# Exploring a minibinder interface with an SgcJ/EcaC family oxidoreductase

The starting design is a helical minibinder of 89 residues, set against an SgcJ/EcaC family oxidoreductase from a Chlamydiia bacterium. All structures and outcomes here are computed rather than measured, so real binding may differ.

Target sequence: MTKYVRYFVFTFFCFTAADVFALDDEDIMSINQVVAGYVDAWNNYHGEGFSKDFTDDAEFINIFGMVFSGKESIEKRHILIHQTILKDSIFEVLEMNIREAAPGVAVALVHWRVDGFQKPGNNNVKETIYGVFSHTFIKNQGKWEIAHTQNTLKRS

Starting design: MSEAERARRRRERAGRLINDLGDANFENELMLVIWEGVDNADDPDVEATIRRRVRDVARSFGFSDEDAADIAELAVDMYRILRRVFGRR

Predicted complex (target, then binder):
């Protein structure tokens, strides 16, 4: 009994280590679909639906360090910016890196470009800005959702 | 409560005040003040100017003096971030 238990524990370590280091194709597709969803909300729906695949208690930290808690607050903020400095802007994903940090927990870096950032006080001036979302994803019943986001503005 | 924790709570509260108001005209006026600050970043009084103008804007939208002050401090933080990205050296 004891000898067989030790053997199975060793084998279990190898199997579980492989699972921790690798997201399967379905996981990657699900995470990509979440990102594509909020890009679509940005580009085609004026921010409506941006928070669709966030958890109910998600937090979002914007480029100014403002913290928005919950799906409703996150979506309201994104709708508002599409009425103001980001009206008619286009969000583009430049690169995305995904890794599993623990079973059912992934970290994604989404390097983005936004064309059409409006500088108030000069109606004809639009800027391109660059940044990165750092997302913490959690898997709930086979679905990946965003639990936390830090948005960091880059110097161009 | 530490100074750092107090400052963090003020920033969080100011962000909630702005988001709860949800007024595009207020957001545009706020961003105008901040962006004009970035354009005048060499002025040694620029942050004081931002605080004064943001307090005035916030009060004109019905915020109390205390809330307007919290919003003005957040506006200075926003200015410093935008200055780093868009300011000339």
């Amino acid at each position: 009994m004891t000898k067989y238990v030790r053997y199975f524990v060793f084998t279990f370590f190898c199997f579980t280590a492989a699972d921790v280091f690798a997201l399967d194709d379905e996981d990657i597709m699900s995470i990509n679909q979440v990102v594509a969803g909020y890009v679509d909300a940005w580009n085609n729906y004026h921010g409506e639906g941006f928070s669709k695949d966030f958890t109910d208690d998600a937090e979002f930290i914007n480029i100014f360090g403002m913290v928005f808690s919950g799906k409703e607050s996150i979506e309201k903020r994104h709708i508002l910016i599409h009425q103001t400095i980001l009206k008619d802007s286009i969000f583009e994903v430049l690169e995305m890196n995904i890794r599993e940090a623990a079973p059912g927990v992934a970290v994604a870096l989404v390097h983005w470009r936004v064309d059409g950032f409006q500088k108030p006080g000069n109606n004809n001036v639009k800027e391109t800005i660059y940044g990165v979302f750092s997302h913490t994803f959690i898997k709930n019943q086979g679905k990946w959702e965003i639990a936390h986001t830090q948005n960091t503005l880059k110097r161009s | 409560m530490s100074e750092a924790e107090r400052a963090r709570r003020r920033r969080e509260r100011a962000g909630r005040l702005i988001n709860d108001l949800g007024d595009a005209n207020f957001e545009n006026e706020l961003m105008l003040v901040i962006w004009e600050g970035v354009d005048n970043a060499d002025d040694p009084d620029v942050e004081a100017t931002i605080r004064r103008r943001v307090r005035d804007v916030a009060r004109s939208f019905g915020f109390s003096d205390e809330d307007a002050a919290d919003i003005a401090e957040l506006a200075v933080d926003m200015y410093r971030i935008l200055r780093r990205v868009f300011g000339r050296r």

On the binder's helix 1, Asn19 and Asp20 hydrogen-bond to the target's Ser73 and Lys76 region. On helix 2, Glu27 forms a salt bridge with target Arg77, while Met31, Leu32 and Trp35 cover target Ile85, Phe117 and Pro120. Helix 4 surrounds target Phe64 with Met78, Ile81 and Leu82, and rests Val85 against target Leu153.

Each round makes substitutions in the binder and compares the result with the baseline, the best design so far.

## Round 1: Met78Glu/Val85Tyr

With Met78Glu/Val85Tyr in place, binding is expected to decrease. Tyr85 extends valine's contact with target Leu153 to Lys154 and Arg155. Glu78 still meets target Phe64, but sets a charge against an aromatic ring, which may outweigh that gain.

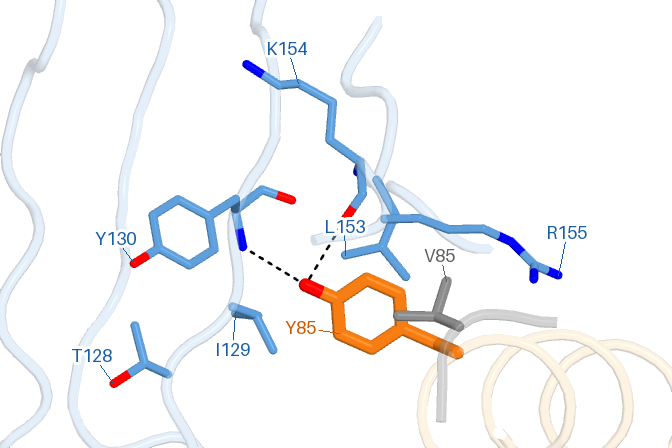
Val85Tyr near target Leu153, Lys154 and Arg155, with the old side chain gray, the new one orange and target residues blue. In every panel, a dashed line is a polar contact in that particular model; the text goes by what most predictions agree on, which may be fewer bonds.

## Round 2: Gly15Ala/Ala24Pro/Leu82Trp

The takeaway for Gly15Ala/Ala24Pro/Leu82Trp is that predicted binding deteriorates. Ala15 settles against target Met66, and Pro24 against target Leu80 and Gln83, where their predecessors made only glancing contact. Trp82 reaches beyond target Phe64 to Ile63 and Phe117. These added contacts do not explain the decline.

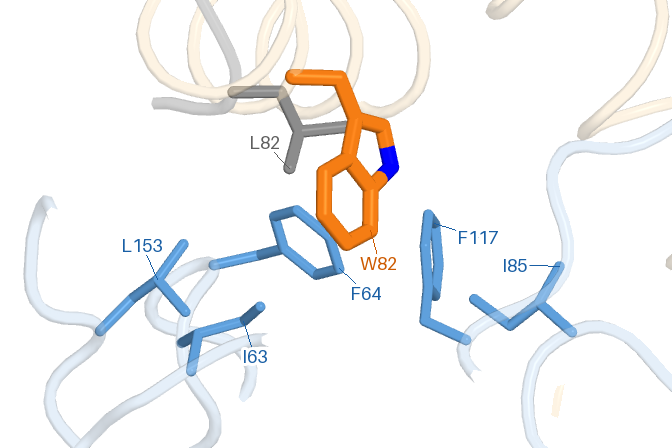
Leu82Trp beside target Ile63, Phe64 and Phe117.

## Round 3: Met78Glu/Gly87Asn

Met78Glu/Gly87Asn seems to hurt badly in the prediction. Position 87 has no stable contact either way, and binder Asn19 loses touch with target Arg77. Glu78 again lies against target Phe64, where partly burying a charge may be costly.

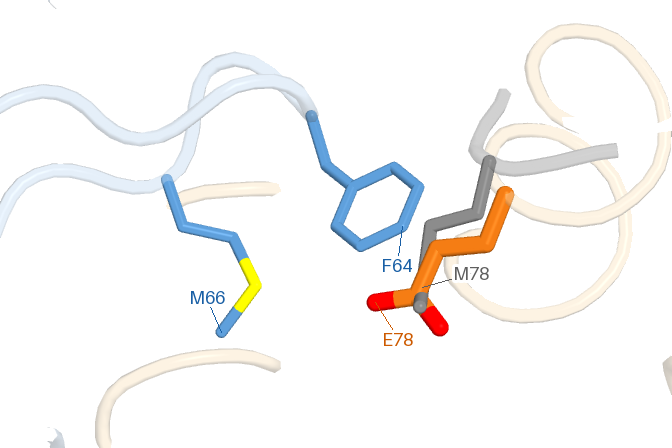
Met78Glu beside target Phe64 and Met66.

## Round 4: Trp35Phe/Val85Tyr/Gly87Asn

Predicted affinity for Trp35Phe/Val85Tyr/Gly87Asn improves on the baseline. Phe35 keeps tryptophan's contacts with target Phe117 and Lys119 and adds Pro120. Tyr85 lies against target Ile129 and Leu153 and hydrogen-bonds to the backbone of Tyr130 and Lys154, combining packing with polar bonding that valine's side chain cannot offer. Asn87 makes no lasting contact. Credit cannot be divided, and all three substitutions carry forward.

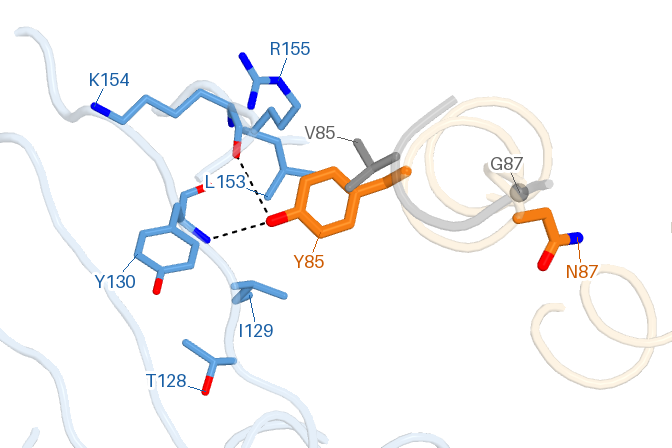
Val85Tyr and Gly87Asn with target Ile129, Tyr130, Leu153 and Lys154.

## Round 5: Glu27Phe/Met78Glu/Ile81Val

Modelled affinity after Glu27Phe/Met78Glu/Ile81Val turns out about unchanged, so the baseline stays. Phe27 gives up the salt bridge but spreads across the target's Arg77, Leu80, Ile81, Thr84 and Ile85. Binder Glu78 and Val81 both remain against target Phe64. Broader nonpolar contact may compensate for the lost charge pair.

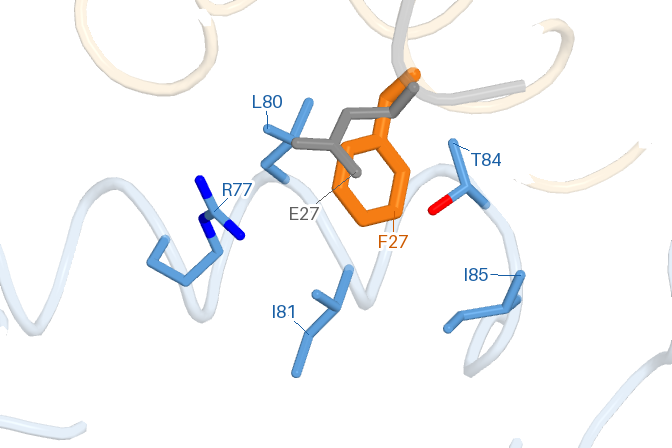
Glu27Phe with target Arg77, Leu80, Ile81, Thr84 and Ile85.

## Round 6: Glu27Ile/Leu74Ala/Leu82Ile

Once Glu27Ile/Leu74Ala/Leu82Ile is introduced, binding is expected to fall sharply. Ile27 retains only target Leu80, offering neither the salt bridge nor phenylalanine's reach, a plausible cause. Ala74, like leucine, only grazes target Met66, and Ile82 stays against target Phe64.

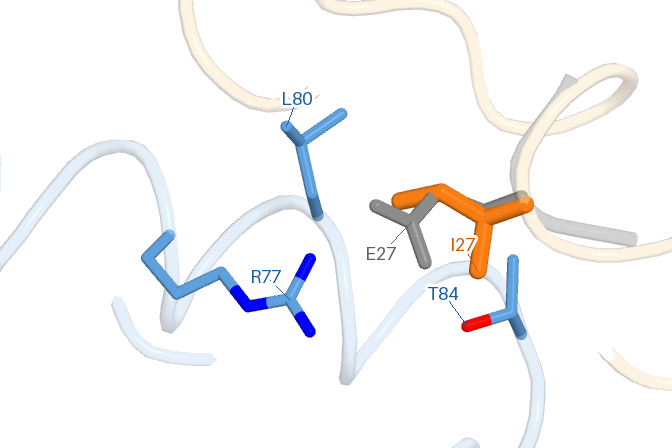
Glu27Ile near target Arg77, Leu80 and Thr84.

## Round 7: Ala24Phe/Leu74Val

For Ala24Phe/Leu74Val, the message is a steep loss of predicted binding. Phe24 meets target Gln83 and Thr84 more fully than alanine, but binder Asn28 loses Thr84, so the ring may crowd its neighborhood. Val74 still only brushes target Met66, though its branched side chain suits a helix less well than leucine.

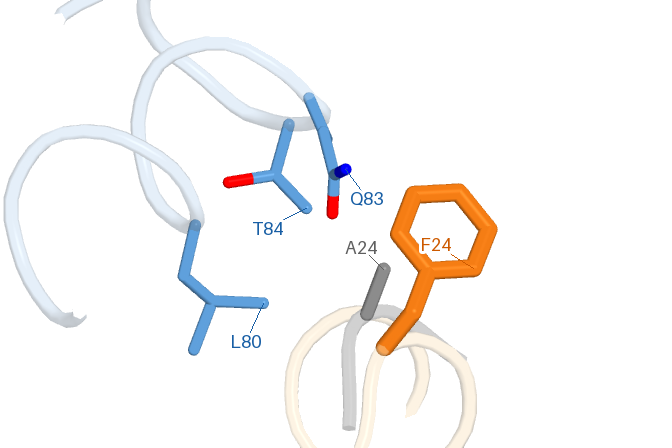
Ala24Phe beside target Leu80, Gln83 and Thr84.

## Round 8: Ile81Val/Leu82Gln

Ile81Val/Leu82Gln appears very damaging to modelled binding. Both positions still touch target Phe64, while binder Asn28 loses target Thr84. Since Val81 appeared in a neutral variant earlier, the likelier problem is Gln82, whose polar amide replaces leucine in a hydrophobic patch.

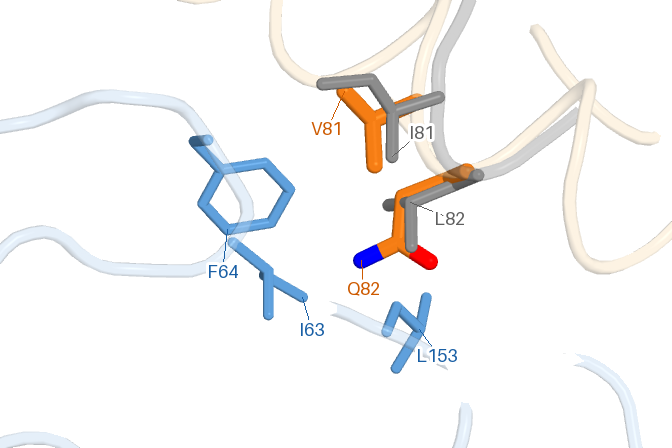
Ile81Val and Leu82Gln near target Ile63, Phe64 and Leu153.

## Round 9: Ala24Ile/Asp39Val/Met78Tyr

Predicted affinity for Ala24Ile/Asp39Val/Met78Tyr declines far below the baseline. The variant cannot be placed reliably, so its contacts are unknown. In the baseline, Ala24 skims the target's Leu80 region, Asp39 has no stable partner and Met78 meets target Phe64. Added bulk at 24 or 78 might disturb the fit.

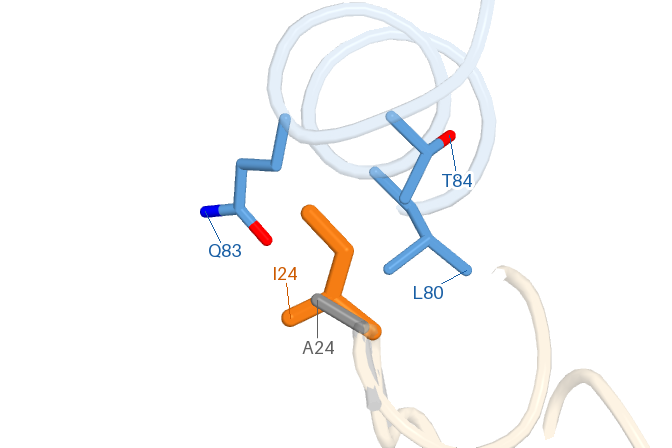
Ala24Ile, laid onto the earlier design's pose, near target Leu80, Gln83 and Thr84.

## Round 10: Leu32His/Leu82Lys/Tyr85Val

Computed affinity following Leu32His/Leu82Lys/Tyr85Val comes out much lower, again without a trustworthy binding arrangement. The substitutions remove the leucines that met target Pro120 and Phe64, along with the tyrosine that bonded to the target's backbone. A charged lysine probably suits the Phe64 patch poorly, but any of them could contribute.

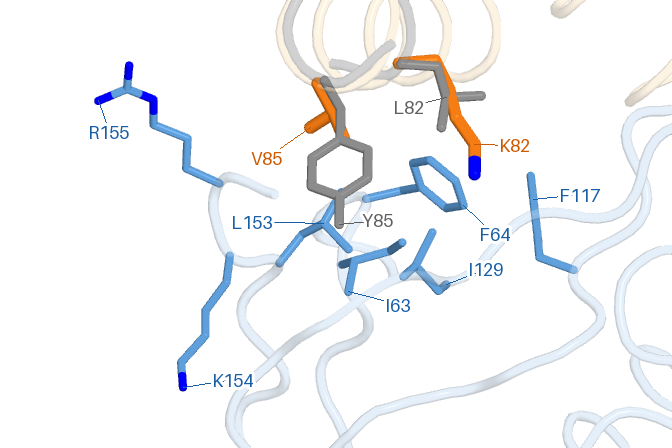
Tyr85Val and Leu82Lys with target Phe64, Ile129, Leu153 and Lys154.

## Round 11: Ala24Glu/Glu27Gln

With Ala24Glu/Glu27Gln, binding is expected to weaken. Glu24 gains contact with target Gln83. Gln27 keeps target Leu80 and adds Thr84, but its salt bridge to Arg77 becomes a neutral hydrogen bond, which may hold less firmly.

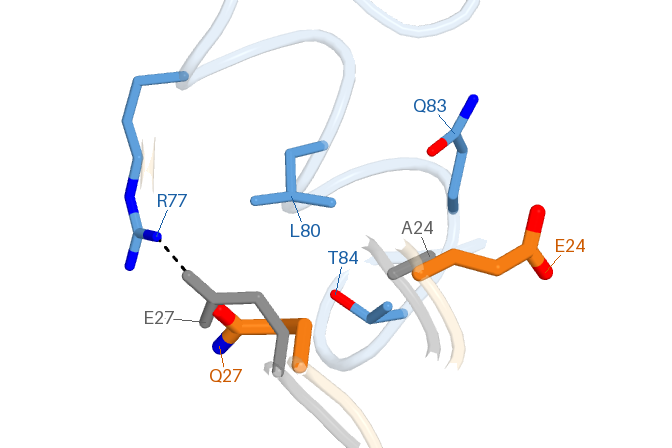
Glu27Gln and Ala24Glu with target Arg77, Leu80, Gln83 and Thr84.

## Round 12: Glu12Gln/Ala24Pro

The upshot of Glu12Gln/Ala24Pro is that predicted binding improves, and both substitutions join the baseline. Pro24 turns alanine's glancing approach into packing against target Leu80 and Gln83. Proline is compact and often fits near a helix's start, although it also appeared in round 2's weaker variant. Gln12 removes a charge without making a stable contact, and may share the credit.

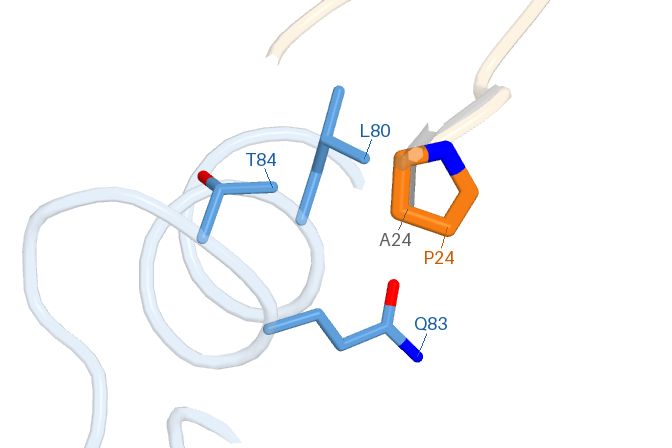
Ala24Pro beside target Leu80, Gln83 and Thr84.

## Round 13: Leu32Ala/Leu82Trp

Leu32Ala/Leu82Trp seems to make little difference to predicted binding, and is not kept. Ala32 largely lets go of target Pro120, while Trp82 extends from target Phe64 to Ile63, Phe117 and Leu153. The loss and gain may cancel, or both may be minor.

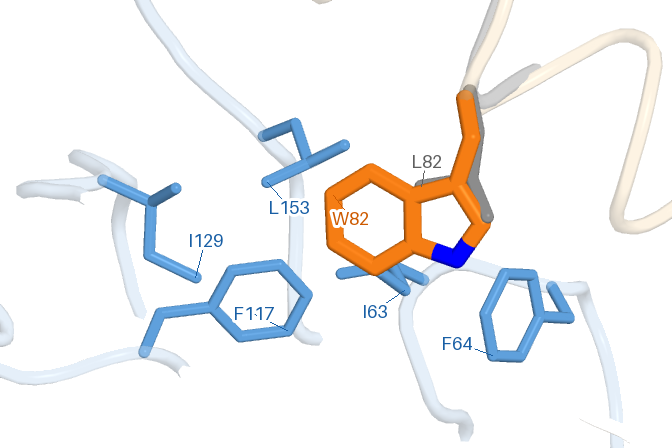
Leu82Trp among target Ile63, Phe64, Phe117 and Leu153.

## Round 14: Glu27Asp/Met78Glu

Modelled affinity for Glu27Asp/Met78Glu shows a large decline from the baseline. The shorter Asp27 preserves the salt bridge with target Arg77 but loses Thr84, and Glu78 again brings charge to target Phe64. Both may contribute, and the salt bridge alone does not protect the design.

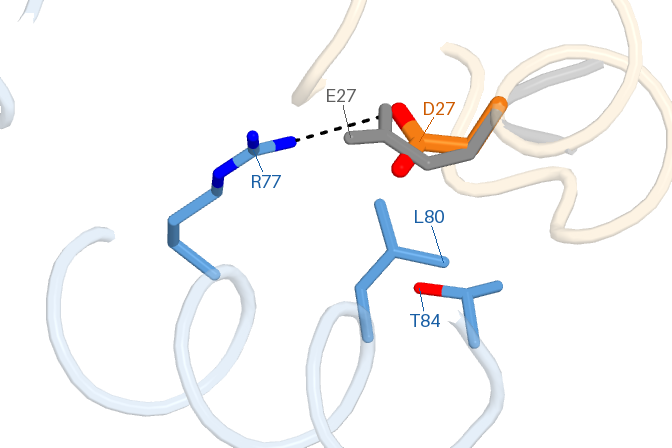
Glu27Asp near target Arg77, Leu80 and Thr84.

## Round 15: Arg8Phe/Gly15Ala/Ile81Val

Predicted affinity after Arg8Phe/Gly15Ala/Ile81Val turns out higher, making this the new baseline. Ala15 firms up glycine's faint contact with target Met66, and alanine generally steadies a helix. Val81 keeps target Phe64, while position 8 remains without a stable partner. Binder Gln12 now hydrogen-bonds to the backbone of target Val67 and binder Met78 reaches target Met66, though binder Arg88 loses target Arg155. Closer seating along the Met66 strand may explain the joint gain.

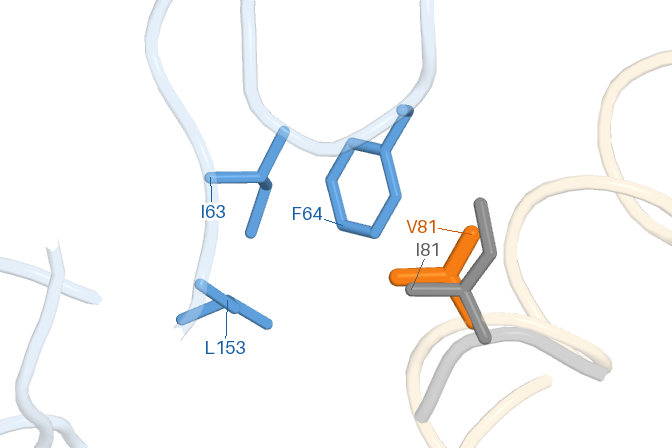
Ile81Val near target Ile63, Phe64 and Leu153.

## Round 16: Glu27Asp/Met31Leu/Leu82Trp

Once Glu27Asp/Met31Leu/Leu82Trp is applied, binding is expected to drop. Asp27 holds target Arg77 and Leu80 but loses Thr84, and Leu31 meets target Ile85 as methionine did. Trp82 again spreads beyond target Phe64, while binder Phe86 loses target Ile129, hinting that the large ring displaces a neighbor.

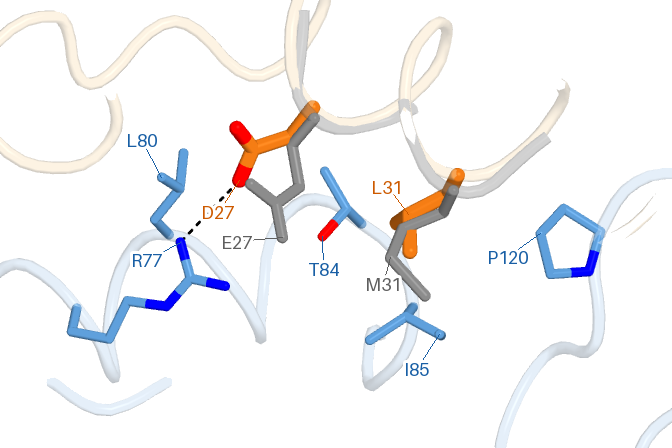
Glu27Asp and Met31Leu with target Arg77, Leu80, Thr84 and Ile85.

## Round 17: Met78Glu/Leu82Trp/Arg83Ala

The takeaway for Met78Glu/Leu82Trp/Arg83Ala is that predicted binding holds roughly steady, leaving the baseline in place. Glu78 keeps target Phe64 but loses Met66, which binder Phe8 and Arg11 now touch. Trp82 adds target Ile63, Phe117, Ile129 and Leu153, and position 83 has no stable contact. Binder Glu27 slips from target Leu80 and Thr84. Any cost of Glu78 thus seems to depend on the substitutions around it.

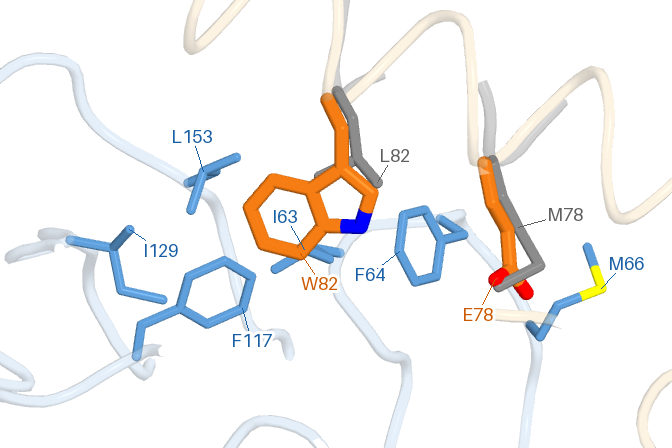
Leu82Trp and Met78Glu with target Ile63, Phe64, Met66 and Phe117.

## Round 18: Glu27Asp/Leu32Ala/Ala41Ser

Glu27Asp/Leu32Ala/Ala41Ser seems to hurt modelled binding. Asp27 keeps glutamate's contacts and even adds a hydrogen bond to target Thr84, so lost packing cannot account for every aspartate variant. Its weaker helix preference might matter. Ala32 retreats from target Pro120, another possible cost, and position 41 has no stable contact before or after.

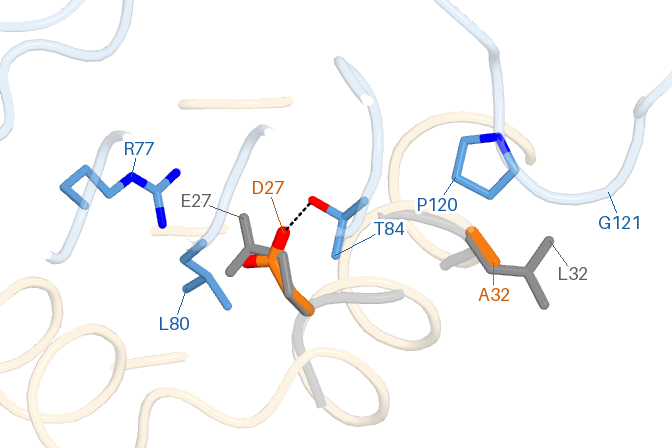
Glu27Asp and Leu32Ala with target Arg77, Thr84 and Pro120.

## The resulting design

The best design is that of round 15, carrying Arg8Phe/Glu12Gln/Gly15Ala/Ala24Pro/Trp35Phe/Ile81Val/Val85Tyr/Gly87Asn. It is predicted to bind far better than the start, with a confidently modelled interface.

Final sequence: MSEAERAFRRRQRAARLINDLGDPNFENELMLVIFEGVDNADDPDVEATIRRRVRDVARSFGFSDEDAADIAELAVDMYRVLRRYFNRR

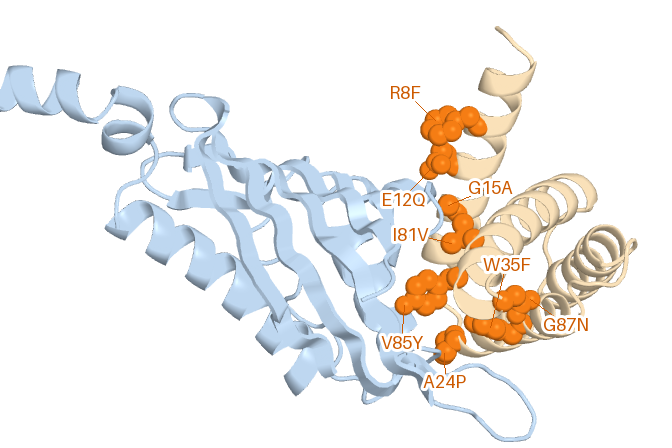
The whole final complex, with the target pale blue, the binder pale orange and side chains that differ from the start as orange spheres.

## What this target wants

The predictions favor nonpolar cover for target Phe64 and Met66, supplied by the binder's Ala15, Met78, Val81 and Leu82. Binder Leu32, Phe35 and Phe86 extend that cover across target Pro120 and Phe117. Binder Tyr85 combines ring packing against target Ile129 and Leu153 with backbone hydrogen bonds, while binder Gln12, Asn19 and Asp20 provide further polar anchors.

Along the target's Arg77 helix, they favor a compact proline at binder position 24 and glutamate at 27, where phenylalanine may be tolerated.

They discourage polar or charged side chains at binder position 82, bulky ones at 24, and aspartate, glutamine or isoleucine at 27. No variant with Glu78 or Trp82 improves predicted binding, despite tryptophan's wider contacts. Because substitutions always came in groups, these preferences are inferences from combinations.